Shaping a nanobody against a staphylococcal DUF6978 protein

How can a nanobody fit a surface that mixes greasy side chains with charges of both signs? That is the problem on this DUF6978 family protein from Staphylococcus, where covering hydrophobic residues can also deprive nearby charges of water. Every structure and outcome here is predicted, and none has been measured.

Target sequence: MCKEILTQYNIQLEEKCKGTINITATNSEKSFVLSYFVRPGKVSLNFRETEFNICLIRINLNNGFHKNSNNEIIRGNRIKIFSEEEYLRKNDGSTYMRAYALPYKIFEDNSDFVNQLFALLEYTKKRHNDNINVETNLFF

Starting nanobody: EVQLVESGGGLVQAGESLRLSCAASGSTPLILKMGWYRQPPGKQREGVAAITKDGTINYAESVKGRFAISKANAKNTVYLQMNSLRPEDTAVYYCKVRRPISDYWGQGTQVTVSS

Computed backbone of the complex, before any changes:
Amino acid sequence: MCKEILTQYNIQLEEKCKGTINITATNSEKSFVLSYFVRPGKVSLNFRETEFNICLIRINLNNGFHKNSNNEIIRGNRIKIFSEEEYLRKNDGSTYMRAYALPYKIFEDNSDFVNQLFALLEYTKKRHNDNINVETNLFF
Amino acid sequence: EVQLVESGGGLVQAGESLRLSCAASGSTPLILKMGWYRQPPGKQREGVAAITKDGTINYAESVKGRFAISKANAKNTVYLQMNSLRPEDTAVYYCKVRRPISDYWGQGTQVTVSS
Repeated sequence: MCKEILTQYNIQLEEKCKGTINITATNSEKSFVLSYFVRPGKVSLNFRETEFNICLIRINLNNGFHKNSNNEIIRGNRIKIFSEEEYLRKNDGSTYMRAYALPYKIFEDNSDFVNQLFALLEYTKKRHNDNINVETNLFF
Repeated sequence: EVQLVESGGGLVQAGESLRLSCAASGSTPLILKMGWYRQPPGKQREGVAAITKDGTINYAESVKGRFAISKANAKNTVYLQMNSLRPEDTAVYYCKVRRPISDYWGQGTQVTVSS
């Protein structure tokens, strides 16, 4: 599974199916890291800013859950996105993500790590005009 | 979205003081760091001072002991007290606010220190 991505997208995966991809903004001092972890029945992808380690996008393909500030519980495969509304409504100083069940926008509801990785790379490239405010060229 | 309102610049004599302030607009958005940069005439913009959400402070070596940064958390406002000003402190001073996704800059305020 992990080795299948090497040739098509020129990305070197770790043998243990976990690793990081550094992402830098073209015209900004901000930098980001995409972290991944793949095991049978569990896939985790994280896109975070590096100075304060704030997670901006997290994809979980597992049987877990997340409770949003409106008391909605999102179970199973889900994507969490940075949300200032969640931060303000929770008002606990540390909660800042809202969960959505997959499928969500370009993210399909499947356990395919490669598909979700490519969707996340494409999403960060094209989020220039959305709440995440990431540049269209993969960089902020 | 986030708008920065800067004030306090002007023309002063060497040895005098100025206090800059910068307020972030709106409700209490998540702000990770606030600070000041300056651009001297004909030179690149450089960092001056910064304060994080948790209160960690950093200064450029050229201003340590003369400048003091502080913040008013309830107002999302950062202040720069500039004492013992020198002609080389002449610059456009910019407020910068770092949020999780984006950084925001003020439009700048001129500080001119005459000998």

Numbering runs sequentially along each chain, not by an antibody scheme. All edits are to the binder, and each trial is compared with the current lead, initially the starting nanobody.

Problem: What does L30W/S102N do?

Solution: L30W/S102N gives a predicted gain and becomes the current lead. In CDR1, Leu30 touches target Phe82 and makes a backbone hydrogen bond to Glu84. Trp30 gives up that bond but spreads across target Ile54, Phe82, Glu84, Tyr87 and Tyr96, while Asn102 in CDR3 loses serine's faint touch on target Lys30. The broad ring plausibly suits this aromatic patch, though neither edit is tested alone.

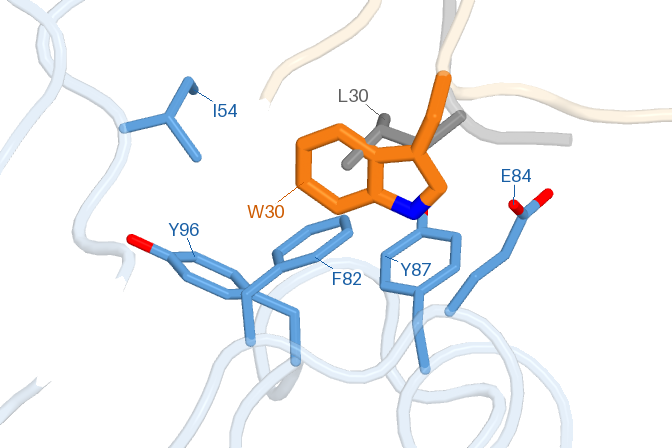
L30W beside target Ile54, Phe82, Glu84, Tyr87 and Tyr96, with the old side chain gray, the new orange and the target blue. Each close-up shows one of several predicted models, with close polar atoms joined by dashes; the text goes by what most predictions agree on, which may be fewer bonds.

Problem: How does D103G/Y104K fare in CDR3?

Solution: D103G/Y104K brings a large predicted loss. Binder Asp103 only grazes target Lys30, and Tyr104 has no lasting contact, yet the variant cannot be placed reliably. Added flexibility or positive charge may unsettle the loop.

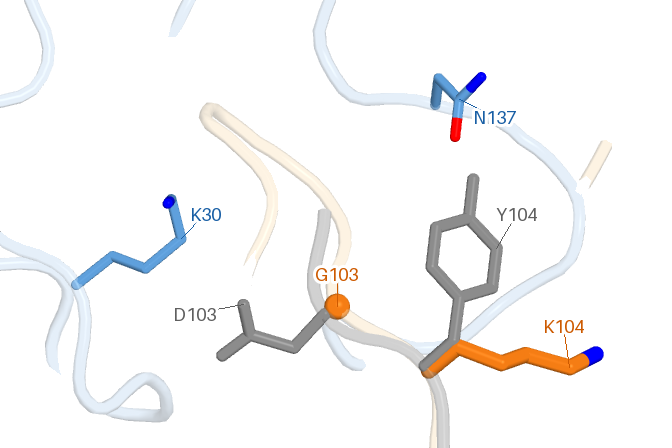
D103G/Y104K overlaid on the earlier pose, with target Lys30 and Asn137.

Problem: What follows from the conservative pair R98K/I101L?

Solution: The prediction for R98K/I101L is a large loss. Like the arginine, binder Lys98 pairs with target Glu51 near the positive Lys30, and it adds a salt bridge to Glu49. Binder Leu101 keeps isoleucine's contact with target Leu56 and adds Phe82 and Arg127. These contacts do not explain the loss.

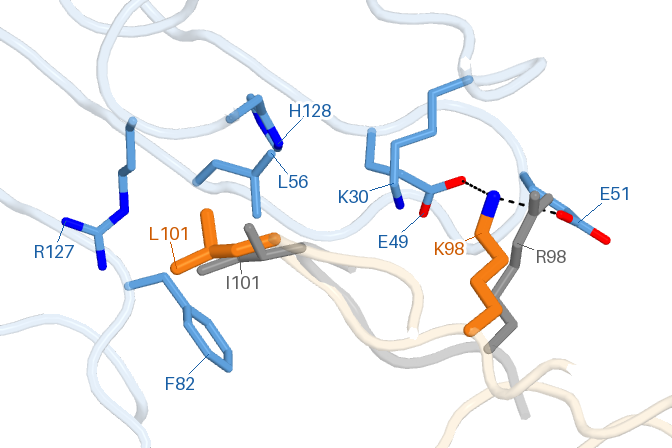
R98K/I101L among target Lys30, Glu49, Glu51, Leu56, Phe82, Arg127 and His128.

Problem: What comes of L32S/D103N?

Solution: A large predicted loss follows L32S/D103N. In CDR1, Ser32 still meets target Phe52, but offers less greasy surface than leucine. Binder Asn103 drops aspartate's slight contact with target Lys30, the nanobody repositions, and its Arg99 loses a backbone hydrogen bond to that lysine. Either edit could be responsible.

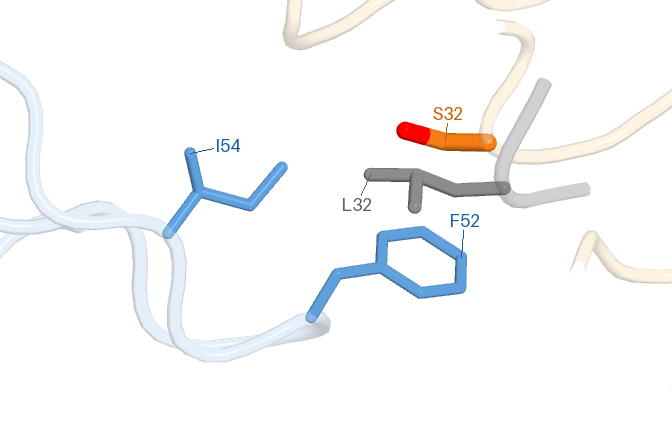
L32S beside target Phe52 and Ile54.

Problem: How does CDR3 respond to R98Y/P100K/D103S?

Solution: R98Y/P100K/D103S yields a large predicted loss, with no dependable binding arrangement. It removes binder Arg98, which pairs with target Glu51, Pro100, which rests against target Ile54 and Phe82, and Asp103 near target Lys30. Lysine seems ill suited to proline's hydrophobic seat, but the effects cannot be separated.

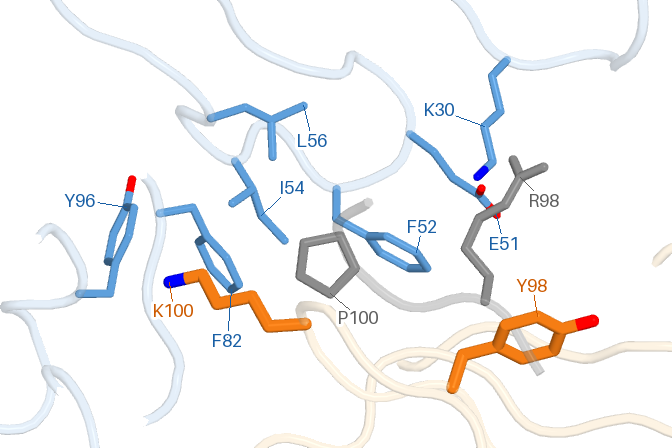
R98Y/P100K with target Lys30, Glu51, Phe52, Ile54, Leu56, Phe82 and Tyr96.

Problem: Where does K33S/R98H/P100A lead?

Solution: K33S/R98H/P100A also ends in a large predicted loss, its placement uncertain. Binder Lys33 and Arg98 both form salt bridges with target Glu51, which serine and a mostly neutral histidine are unlikely to replace. Alanine also lacks the rigid ring of binder Pro100.

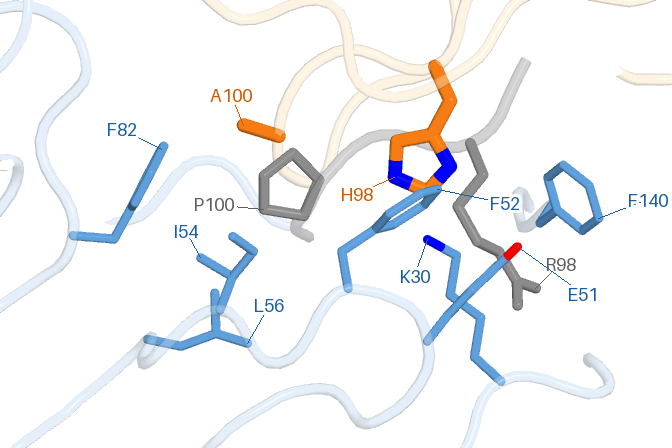
R98H/P100A with target Lys30, Glu51, Phe52, Ile54, Leu56, Phe82 and Phe140.

Problem: What does R99P do by itself?

Solution: R99P causes a large predicted loss, and no convincing complex emerges. In CDR3, Arg99 forms a salt bridge with target Glu84 and a backbone hydrogen bond with target Lys30. Proline has neither a charge nor a backbone NH, and may also distort the loop.

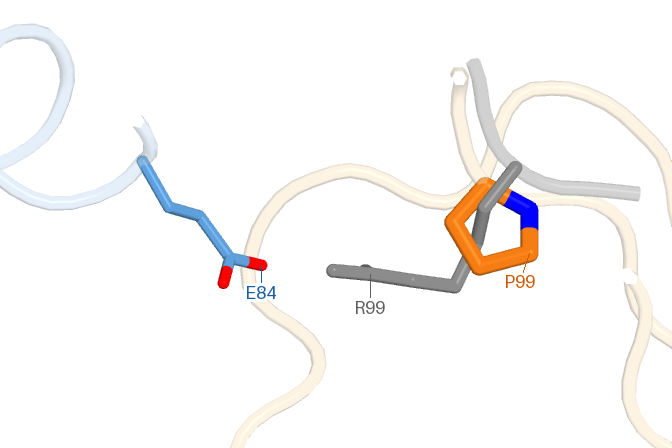
R99P beside target Glu84.

Problem: What is the effect of K33S/Y104F?

Solution: With K33S/Y104F comes a large predicted loss and no trustworthy docking. In CDR1, Lys33 pairs with target Glu51 and leans on Phe52, whereas binder Tyr104 makes no consistent contact. The missing lysine is the likelier cause, although it is never replaced alone.

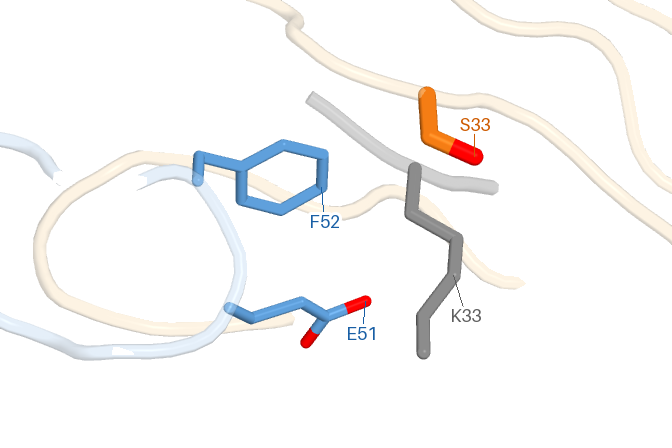
K33S beside target Glu51 and Phe52.

Problem: How does P29A/R98Y/R99K compare?

Solution: P29A/R98Y/R99K earns a predicted gain and is carried forward. Binder Ala29 trades proline's contact with target Tyr87 for light touches on Glu84 and Leu88, while Lys99 preserves arginine's bonds. Binder Tyr98 gives up the salt bridge to target Glu51 and finds no regular partner here, but removes a positive charge beside target Lys30, which now pairs with binder Asp103. Less repulsion may help, though no edit is isolated.

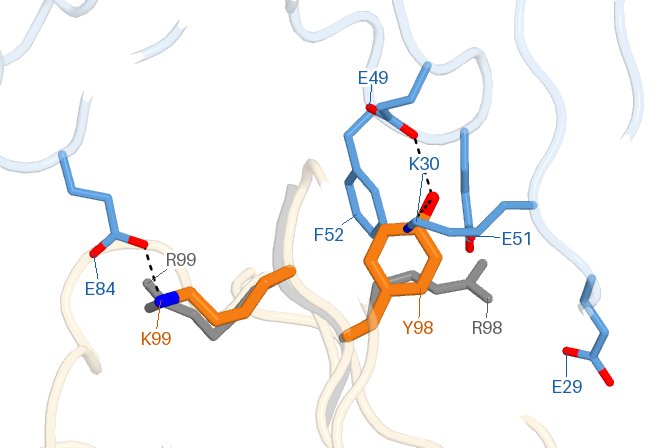
R98Y/R99K with target Glu29, Lys30, Glu49, Glu51, Phe52 and Glu84.

Problem: What happens with K96Y at the base of CDR3?

Solution: K96Y produces a predicted gain and joins the current lead. Binder Lys96 merely brushes target Glu29, whereas the tyrosine lies against it. Framework Tyr37 switches from hydrogen bonding to close packing with that glutamate, and binder Asp103 loses its salt bridge. A snug aromatic surface seems to serve better here than a loosely placed opposite charge.

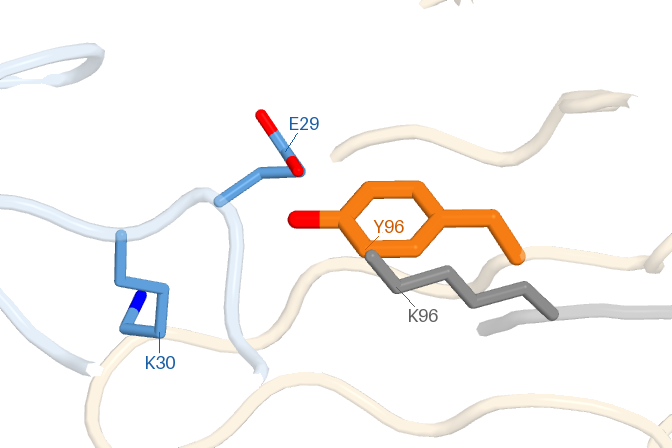
K96Y beside target Glu29 and Lys30.

Problem: What results from W30I/Y96K/Y98R?

Solution: W30I/Y96K/Y98R shows a predicted loss. Binder Ile30 misses the target's Tyr96, which tryptophan reaches, and binder Lys96 lets go of target Glu29. In the current lead, binder Tyr98 now hydrogen bonds to target Lys30 and Glu49 and lies against Glu51 and Phe52. Arginine restores the Glu51 salt bridge but also the positive charge near Lys30. Each lost ring may contribute.

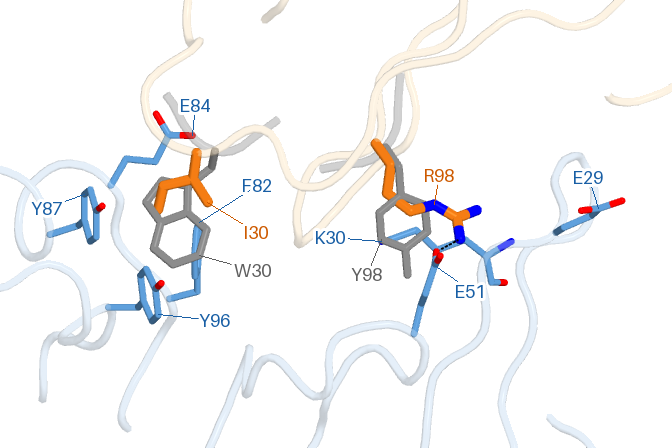
W30I/Y98R with target Glu29, Lys30, Glu51, Phe82, Glu84, Tyr87 and Tyr96.

Problem: What does P100T change?

Solution: For P100T, the predicted loss is large. Binder Thr100 retains target Phe82 but loses proline's contact with Ile54 and its backbone hydrogen bond to Lys30. The nanobody moves, pulling its Tyr37 and Tyr96 off target Glu29. Proline probably holds CDR3 in a shape that serves these distant contacts too.

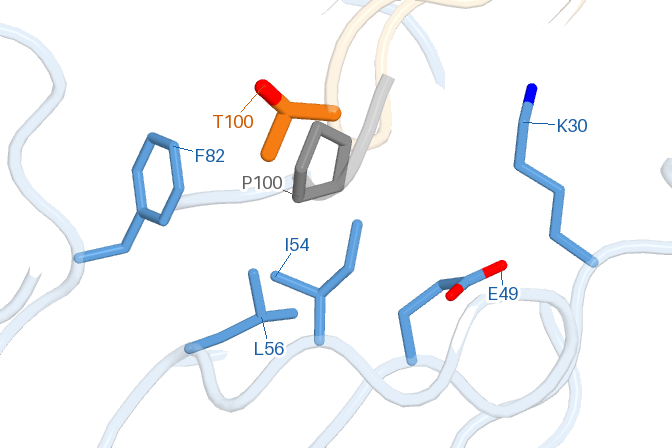
P100T with target Lys30, Glu49, Ile54, Leu56 and Phe82.

Problem: How does I31L/T52D fare?

Solution: I31L/T52D leaves the prediction essentially unchanged, and the current lead stays. Neither side chain at binder position 31 engages the target steadily. In CDR2, Asp52 touches target Phe52 as threonine does, suggesting a tolerant contact.

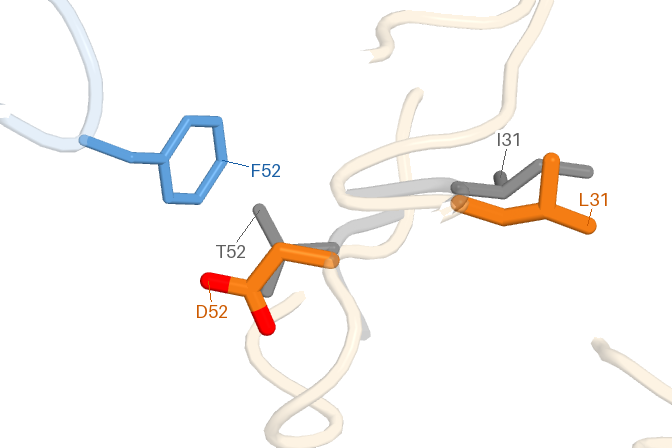
I31L/T52D near target Phe52.

Problem: And what about T52D/T56G in CDR2?

Solution: Neither gain nor loss is predicted for T52D/T56G, which is not kept. Binder Asp52 again meets target Phe52. Binder position 56 has no persistent contact as threonine or glycine, so there seems little to lose.

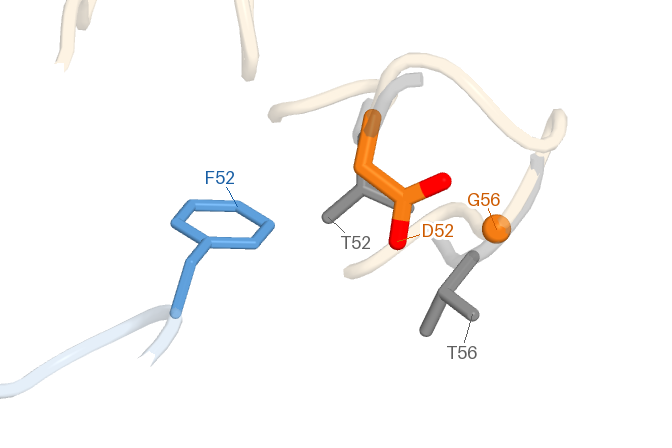
T52D/T56G near target Phe52.

Problem: What do the hydrophobic edits Y98F/P100I bring?

Solution: Y98F/P100I registers a large predicted loss. Without the hydroxyl, binder Phe98 still touches target Lys30 and Phe52 but loses the hydrogen bonds to Lys30 and Glu49. Binder Ile100 keeps only target Phe82, and the nanobody sits differently. The resemblance to P100T suggests that losing proline could be enough.

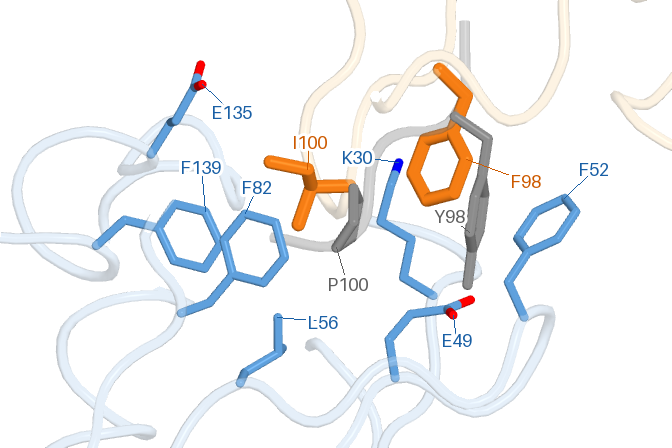
Y98F/P100I with target Lys30, Glu49, Phe52, Leu56, Phe82, Glu135 and Phe139.

Problem: How does L32M/D103L turn out?

Solution: L32M/D103L suffers a large predicted loss. Binder Met32 keeps target Phe52 and adds Ile54. In the current lead, however, binder Asp103 hydrogen bonds to target Ser28 and the Glu29 backbone, which leucine's side chain cannot do. Leu103 disengages and the binding position changes, so the missing polar anchor is a plausible cause.

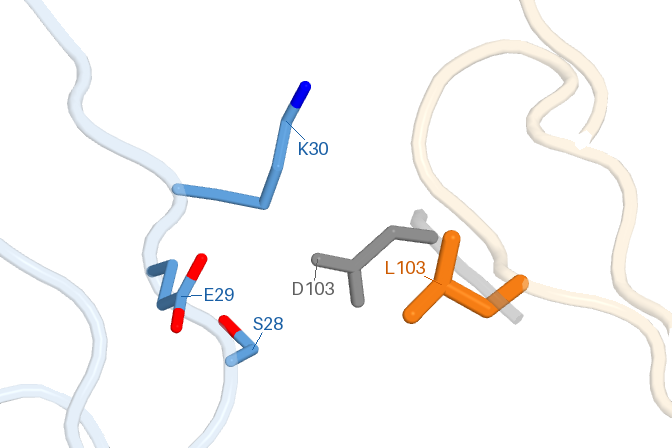
D103L beside target Ser28, Glu29 and Lys30.

Problem: What happens when P100E adds a charge to CDR3?

Solution: P100E leads to a large predicted loss. Binder Glu100 keeps target Phe82, loses proline's hold on Ile54 and Lys30, and approaches the similarly negative Glu84. Repulsion may add to the damage, but uncharged replacements also lose, pointing to proline's shape.

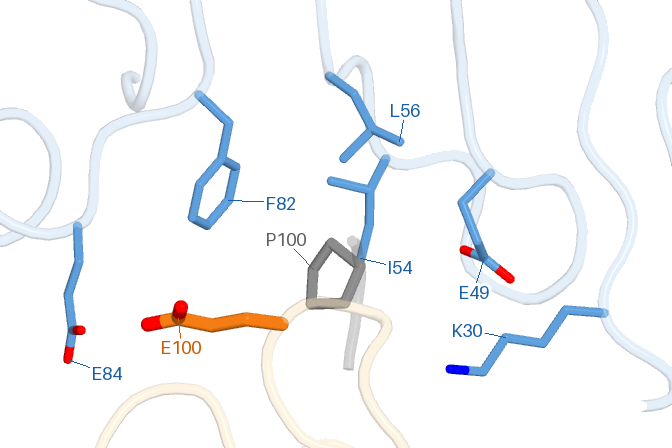
P100E with target Lys30, Glu49, Ile54, Leu56, Phe82 and Glu84.

The best design overall carries P29A/L30W/K96Y/R98Y/R99K/S102N. It shows a large predicted gain over the start, with a confidently modelled interface.

Final nanobody: EVQLVESGGGLVQAGESLRLSCAASGSTAWILKMGWYRQPPGKQREGVAAITKDGTINYAESVKGRFAISKANAKNTVYLQMNSLRPEDTAVYYCYVYKPINDYWGQGTQVTVSS

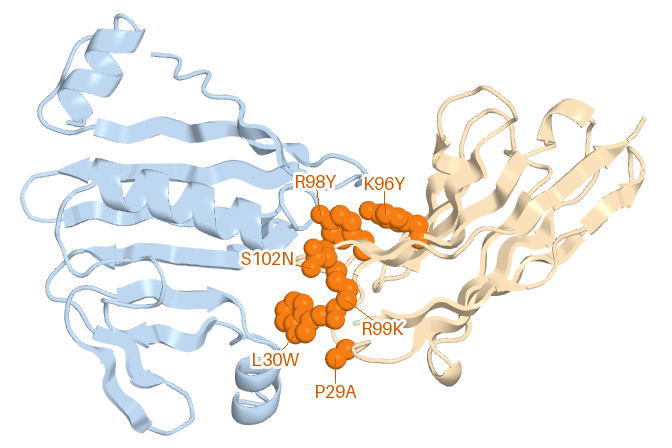
The final complex, with the target pale blue, the binder pale orange and side chains that differ from the start as orange spheres.

For this target, the predictions favor a broad aromatic at binder position 30, covering target Phe82, Tyr87 and Tyr96, and proline at 100, against target Ile54 and Phe82. They favor tyrosine at binder 96, against target Glu29, and at 98, where a neutral hydroxyl can link target Lys30 and Glu49. Positive side chains at binder 33 and 99 answer target Glu51 and Glu84, while Asp103 suits the target's polar loop around Ser28. Binder Leu32 and Ile101 supply hydrophobic contact, and positions 31, 52 and 56 appear tolerant.

The predictions argue against replacing binder Pro100 or putting proline at 99. Less certainly, since these edits come in combinations, they discourage removing Lys33 or Asp103, or placing a positive charge at 98 beside target Lys30.